Engineer: The starting design is a nanobody against FMN reductase from Propionibacteriaceae.

Target: MSSARQVVVVSGNPRPGSRTSTIATRLAAELGTPQVIELGELAPEFFAADSVAIDAARKSVAEADVLVVATPSYKGSFTGLLKVFLDGFGTGALAGRDVHPVVLAASPAHVGSTTEHLQVVLSELGLQVVPGLALTEEDLVRVDALIAEVAADER

Starting nanobody: QVQLQESGGGLVQPGGSLRLSCAASGSTSSIFAMGWYRQVPGKERELVATIDIFGITYFADSARGRFTISRGNAKNTVYLQMNNLKPEDTAVYYCWSESISMSEPDTWGQGTQVTVSS

Predicted structure:
Amino acid sequence: MSSARQVVVVSGNPRPGSRTSTIATRLAAELGTPQVIELGELAPEFFAADSVAIDAARKSVAEADVLVVATPSYKGSFTGLLKVFLDGFGTGALAGRDVHPVVLAASPAHVGSTTEHLQVVLSELGLQVVPGLALTEEDLVRVDALIAEVAADER
Amino acid sequence: QVQLQESGGGLVQPGGSLRLSCAASGSTSSIFAMGWYRQVPGKERELVATIDIFGITYFADSARGRFTISRGNAKNTVYLQMNNLKPEDTAVYYCWSESISMSEPDTWGQGTQVTVSS
């Protein structure tokens, strides 16, 4: 039983409750106890000089046992909303933590490019990038099986 | 094309309950998720609750614990059961659907008014 591990989900989709967020949360629930950060709910705060909500969200990420970082593909890459959140961490600041990337895109090419771009940024933060989900529209109908495979491999 | 028809809005006292219904027609096999958003005049439309083809639900914090969402037997109808209603729940409630195709736009109903007032 993995309920003692804190798994923080960062959803980069600007729409709360998106399939990005719900799929990432389902994966996180197989890995431990999920805590979900919906960046879409924080979006207005990124233009404020000081944001308690953003500071608290980044602290939760820094304290997590495991991370799940999720994004749709926008223009072949991860969302700018996710990038601005991640830019608040210094190089190597998250060292010693595993991250499961979750990428959703309409095409395999965009899944590939988005995953590659995200992995570069996550590695710069010191995270150990481990297997996650790289999903096209065709994968959505069997997403339960794909989640189970990732969770089984992590054990 | 998917078309959405809401019903069930109305006037209710604080603490009361109301059940909204939404029936989808047209290309319903393309639906990935359905749910409700709501809008107060002068504010942005906000998410209330969704349910996807796997039965997985999501609730905004303001709705969690008070509202439930379910699908009808044919899975082309969604229901929002709203309990312990508060004046701040007063809004126009829009049925919403999302296509399994990520390139297709979301579909919206015309909205139904819910008013919570003594």

How does it sit?

Analyst: Numbering each chain sequentially, CDR3 puts Glu98 in salt bridges with target Arg15 and Arg19, Trp96 against Arg15, and Met102 against a patch around target Leu104. Phe32 of CDR1 meets target Arg19 and Leu140. In CDR2, Phe54 lies on target Leu140, Val141 and Val143, Ile56 on Arg26, and Tyr58 on the Pro16 and Gly17 loop. All structures and binding effects here are a prediction model's judgments, not measurements. Each round starts from the template, the best design so far.

Engineer: What comes of Ser101 to His with Met102 to Glu?

Analyst: The pair is predicted to impair binding, and no reliable pose emerges. Ser101 only grazes target Glu137, but Met102 rests on target Leu104, Ala105, Ala106 and Leu140. A carboxylate probably suits neither that nonpolar patch nor the adjacent Glu137.

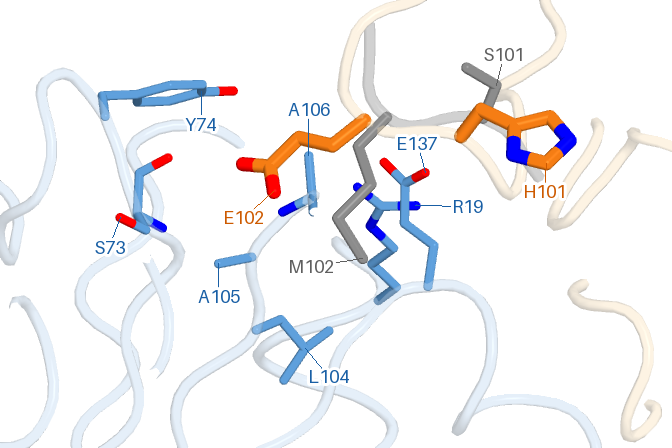
Met102 to Glu and Ser101 to His (old side chains gray, new orange) near target Arg19, Leu104 and Glu137 (blue). Dashes in these pictures mark polar contacts in a single prediction; the text counts only contacts that most of the models share.

Engineer: And Thr50 to Asn, Ser99 to Trp and Ile100 to Asp?

Analyst: They are expected to hurt. Thr50 hardly reaches the target, while binder residues 99 and 100 hydrogen bond to target Arg19 through their backbone. Added bulk and charge may disturb that stretch, though the variant's placement is uncertain.

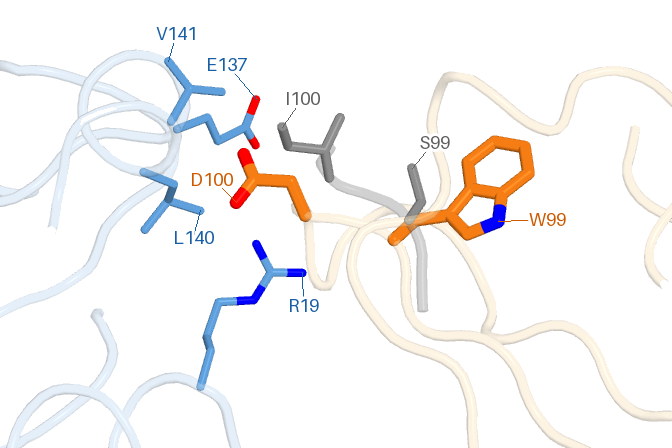
Ile100 to Asp and Ser99 to Trp, overlaid on the template's pose near target Arg19 and Leu140.

Engineer: What about Ser99 to Thr and Ser103 to Thr?

Analyst: The modelled interaction gets much stronger, and this becomes the template. Thr99 keeps the backbone bond to target Arg19, and Thr103 gains one to target Glu137. Binder Phe32 and Phe54 now reach target Ile23, and Asp52 meets target Thr22, although Ile100 loses its bond to Arg19 and Met102 its packing there. Threonine's branching may steady CDR3, but neither replacement can be credited alone.

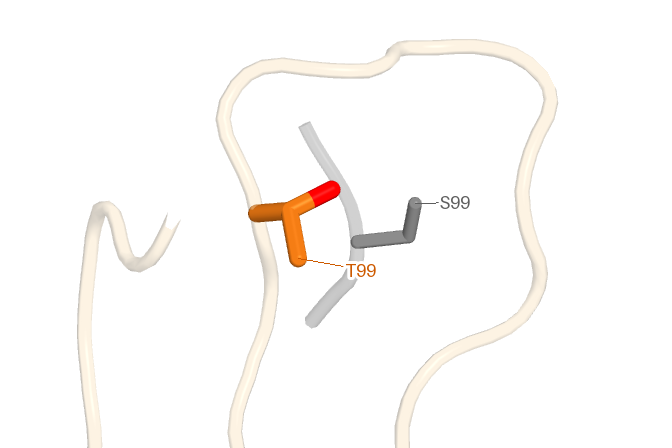
Ser99 to Thr, with no target residue close enough to draw.

Engineer: Next come Phe32 to Tyr, Phe54 to Leu and Ser101 to Asp.

Analyst: That variant underperforms badly in silico, with no dependable pose. Both template phenylalanines touch target Ile23, and Ser101 makes a backbone bond to target Arg19. A new hydroxyl or charge could be costly there, but the effects cannot be separated.

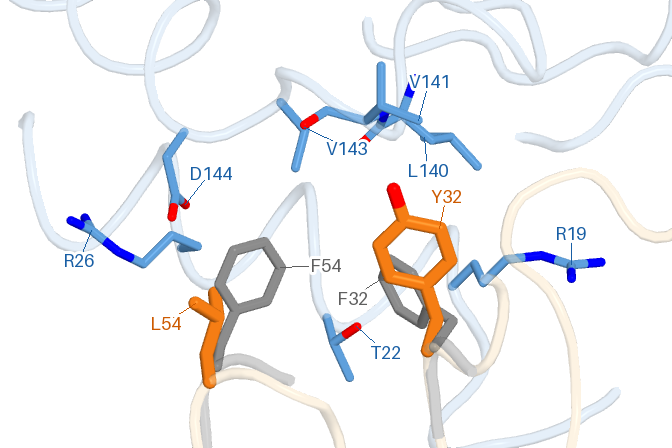
Phe54 to Leu and Phe32 to Tyr, overlaid on the template's pose near target Arg19, Thr22 and Arg26.

Engineer: How do Phe32 to Val, Phe54 to Ile and Tyr58 to Phe fare?

Analyst: They are predicted to be strongly deleterious, leaving the placement unresolved. Phe58 lacks the hydroxyl with which Tyr58 can hydrogen bond to target Glu41, and Val32 may be too short to span target Arg19 and Ile23.

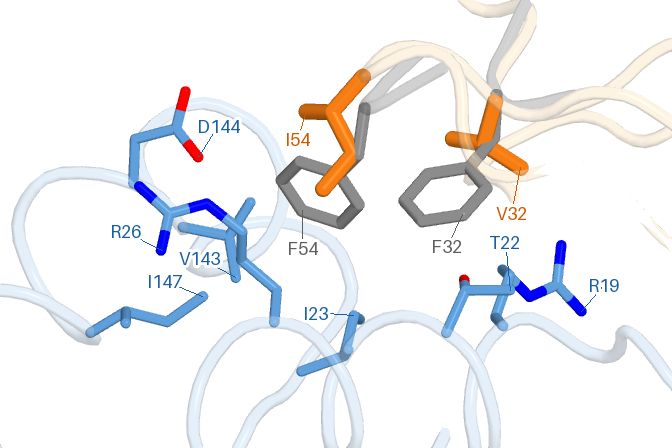
Phe54 to Ile and Phe32 to Val, overlaid on the template's pose near target Arg19, Ile23 and Arg26.

Engineer: And Ile56 to Val with Ile100 to Ala?

Analyst: The modelled interaction gets far weaker, and no clear pose remains. Ile56 covers Thr22, Thr25 and Arg26 on a target helix, while Ile100 leans on target Leu140. Trimming both probably sacrifices nonpolar packing.

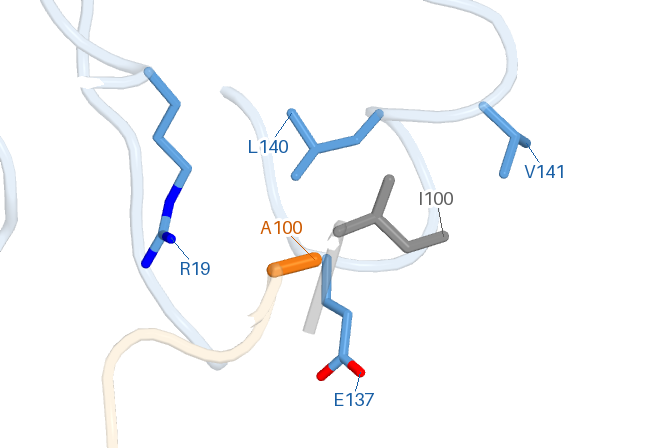
Ile100 to Ala near target Arg19, Leu140 and Val141.

Engineer: What follows from Phe32 to Met, Phe54 to Arg and Tyr58 to Ile?

Analyst: These are expected to hurt greatly. Phe54 sits among target Ile23, Val143 and Ile147, beside Arg26, where a positive charge may be unwelcome. Ile58 also has no side-chain donor for target Glu41. Without a trustworthy pose, both explanations are tentative.

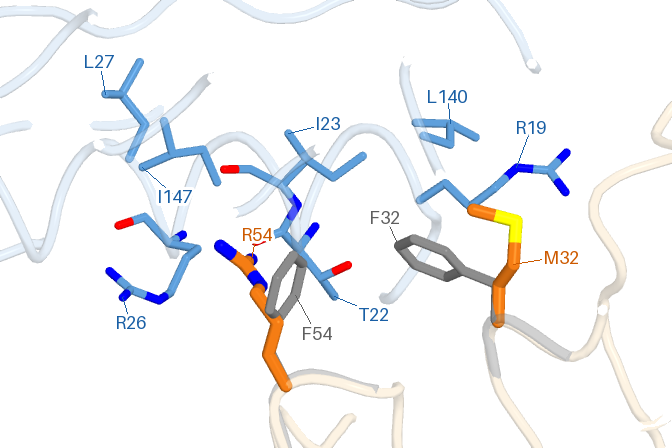
Phe54 to Arg and Phe32 to Met, overlaid on the template's pose near target Ile23, Arg26 and Ile147.

Engineer: Then Asp52 to Glu and Trp96 to Ser?

Analyst: Binding is predicted to be severely impaired, and the pose is uncertain. Asp52 hydrogen bonds to target Thr22, which a longer acid might overshoot. Ser96 gives up the broad ring that lies against target Arg15.

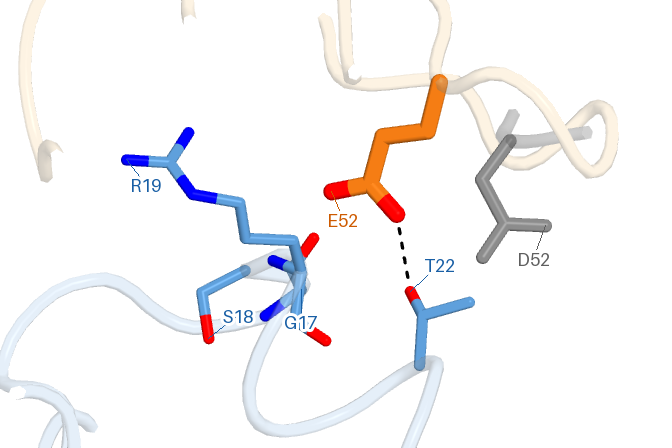
Asp52 to Glu near target Gly17, Ser18 and Thr22.

Engineer: What about Glu98 to Asp with Thr103 to Ala?

Analyst: This pair is predicted to be highly deleterious, with no settled pose. Aspartate keeps the charge but may be too short to bridge target Arg15 and Arg19. Thr103 bonds to target Glu137 through its backbone, so alanine might act through loop shape.

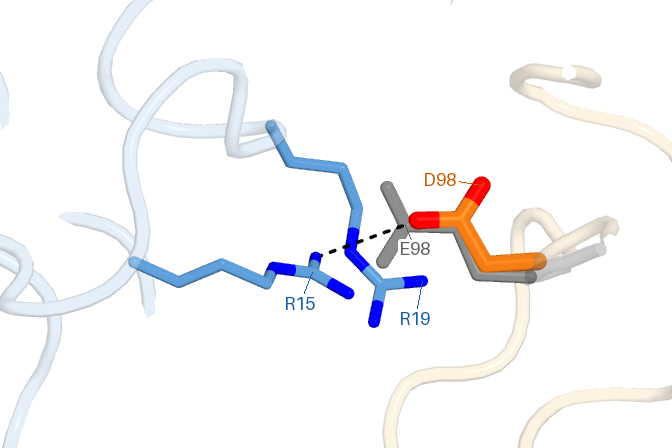
Glu98 to Asp beside target Arg15 and Arg19.

Engineer: And Glu98 to Asp with Thr103 to Val?

Analyst: It also underperforms by a wide margin in silico and cannot be placed reliably. Valine preserves threonine's branching, so suspicion falls on the shortened acid facing the target arginines, although Asp98 is not isolated.

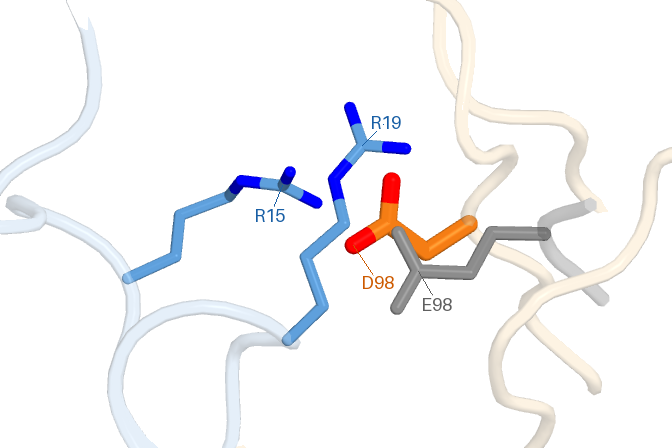
Glu98 to Asp, with target Arg15 and Arg19 drawn.

Engineer: How does Phe54 to Leu with Met102 to Leu do?

Analyst: It is predicted to improve binding and becomes the template. Leu102 keeps the patch from target Leu104 to Ala106 and the backbone bond to Glu137, trading target Thr136 and Leu140 for Arg19. Leu54 retains only target Ile23 and Arg26, so the contacts do not readily explain the gain. Evidently Leu54 is acceptable in this company, despite its part in the fourth round.

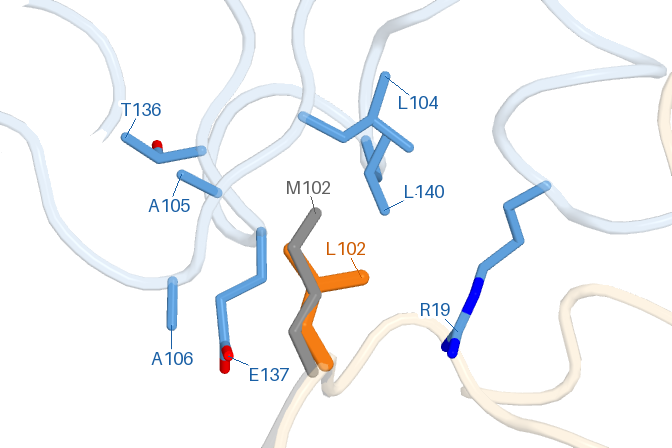
Met102 to Leu among target Arg19, Leu104, Ala106 and Glu137.

Engineer: Next are Tyr58 to Leu, Ile100 to Lys and Leu102 to Ile.

Analyst: The modelled interaction weakens sharply, with no convincing pose. Leu58 cannot reproduce tyrosine's hydrogen bond to target Glu41, Lys100 brings charge toward target Leu140, and Ile102 presents a different shape to the nonpolar patch. Any could contribute.

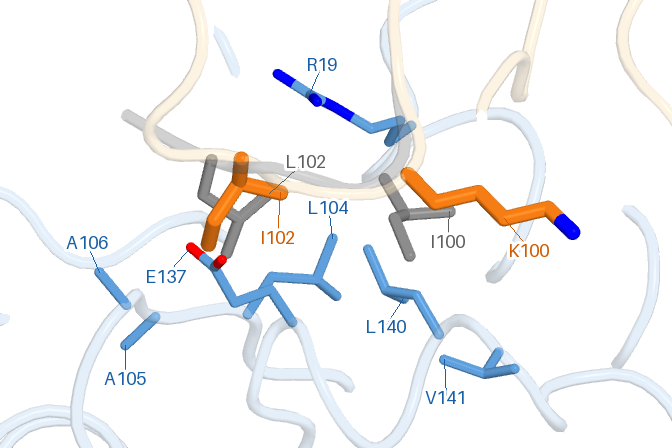
Leu102 to Ile and Ile100 to Lys, overlaid on the template's pose near target Leu104 and Leu140.

Engineer: And Thr99 to Glu with Thr103 to Tyr?

Analyst: They are expected to hurt a great deal. In this template, Thr99 makes its backbone bond to target Arg19, while Thr103 merely brushes target Ala106 and Glu137. Larger side chains may distort the loop, but no reliable pose shows how.

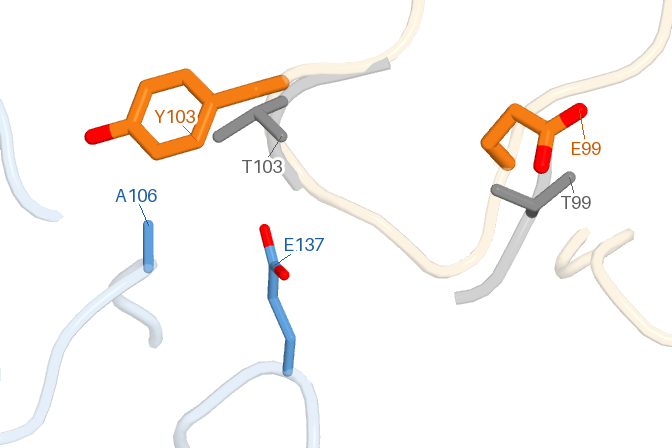
Thr103 to Tyr and Thr99 to Glu, with target Ala106 and Glu137.

Engineer: What of Glu98 to Gln, Thr99 to Glu and Ile100 to Asp?

Analyst: Together they are predicted to impair binding heavily, leaving the pose undefined. Neutral Gln98 cannot form salt bridges with the target arginines, and Asp100 removes a nonpolar partner for target Leu140. Acids nearby apparently do not compensate.

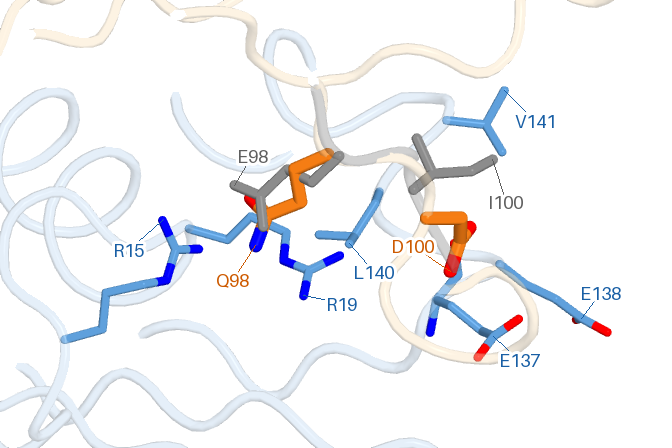
Ile100 to Asp and Glu98 to Gln, overlaid on the template's pose near target Arg15, Arg19 and Leu140.

Engineer: How about Thr28 to Ile, Asp52 to Ser and Tyr58 to Trp?

Analyst: This set is predicted to be beneficial, and all three enter the template. Trp58 keeps the packing against target Pro16 and Gly17 and the hydrogen bond to Glu41, plausibly because it too combines a ring with a donor. Ser52 touches target Thr22 without the former hydrogen bond, and Leu54 gains target Val143. Ile28, in CDR1, makes no consistent contact. Each replacement's share is unknown.

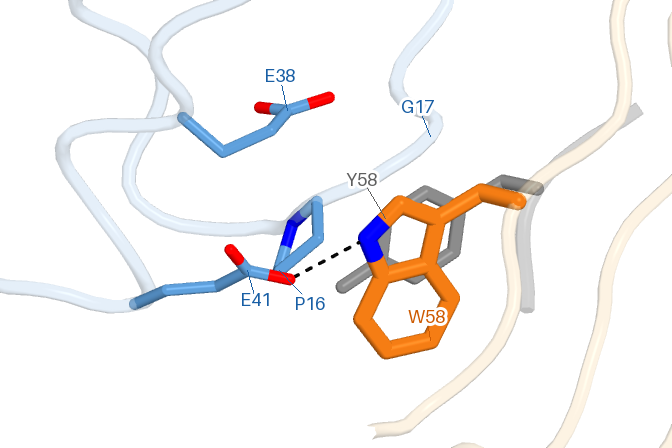
Tyr58 to Trp beside target Pro16, Gly17 and Glu41.

Engineer: Then Ile56 to Glu, Thr99 to Ser and Leu102 to Glu?

Analyst: The variant falls far behind in silico and lacks a credible pose. Ser99 bonds to target Arg19 in the starting design, so the acids are likelier causes. They put charge where Ile56 meets target Thr22 and Thr25, and where Leu102 lies beside target Glu137.

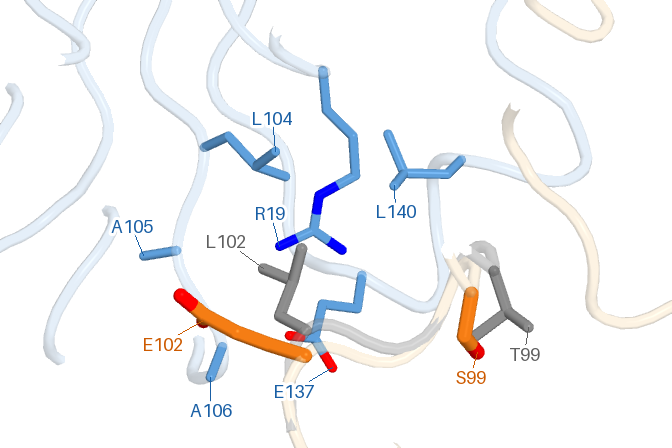
Leu102 to Glu and Thr99 to Ser near target Arg19, Leu104 and Glu137.

Engineer: And Thr50 to Tyr with Leu102 to Ile?

Analyst: The modelled interaction becomes much weaker, its geometry unclear. Thr50 only skims target Gly17, and tyrosine might crowd that spot. Isoleucine branches nearer the backbone than leucine and could fit less well against target Leu104 to Ala106.

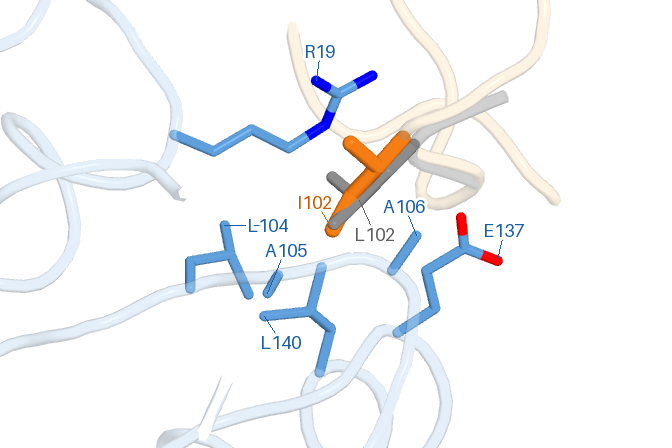
Leu102 to Ile near target Leu104, Ala105 and Ala106.

Engineer: What happens with Thr99 to Ala and Ser101 to Arg?

Analyst: They are predicted to be deleterious. Ala99 preserves the backbone bond to target Arg19, but Arg101 loses the one Ser101 makes and only grazes target Arg19 and Glu137. Bulk or repulsion between the arginines may be responsible, though Ala99 could also loosen the loop.

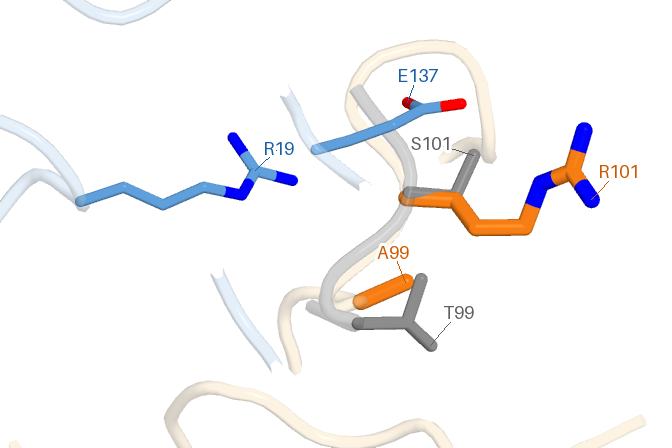
Ser101 to Arg and Thr99 to Ala near target Arg19 and Glu137.

Engineer: Which design comes out best overall?

Analyst: The template from the fifteenth round, which far outperforms the start in silico and has a confidently predicted interface. It carries Thr28 to Ile, Asp52 to Ser, Phe54 to Leu, Tyr58 to Trp, Ser99 to Thr, Met102 to Leu and Ser103 to Thr.

Its sequence is: QVQLQESGGGLVQPGGSLRLSCAASGSISSIFAMGWYRQVPGKERELVATISILGITWFADSARGRFTISRGNAKNTVYLQMNNLKPEDTAVYYCWSETISLTEPDTWGQGTQVTVSS

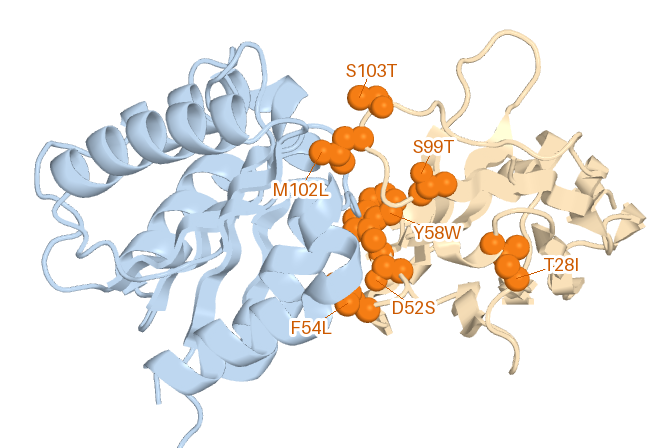
The final complex, with the target pale blue, the binder pale orange and side chains that differ from the start as orange spheres.

Engineer: So what does this target want from a binder?

Analyst: In CDR3, the predictions favor Glu98 bridging target Arg15 and Arg19, Trp96 against Arg15, Ile100 on target Leu140, and Leu102 on the patch around target Leu104. Small polar residues, Thr99, Ser101 and Thr103, supply backbone bonds to target Arg19 and Glu137.

Along the target helix bearing Thr22 and Ile23, they favor nonpolar binder residues Phe32, Leu54 and Ile56, with a short side chain at 52. Binder position 58 appears to want an aromatic hydrogen bond donor for target Glu41, which also forms a salt bridge with framework Arg64.

They disfavor variants that put charge at binder positions 54, 56, 100 or 102, shorten or neutralize Glu98, place isoleucine at 102, or add bulk at 99, 101 or 103. Because the replacements all come in groups, each single-position preference remains an inference.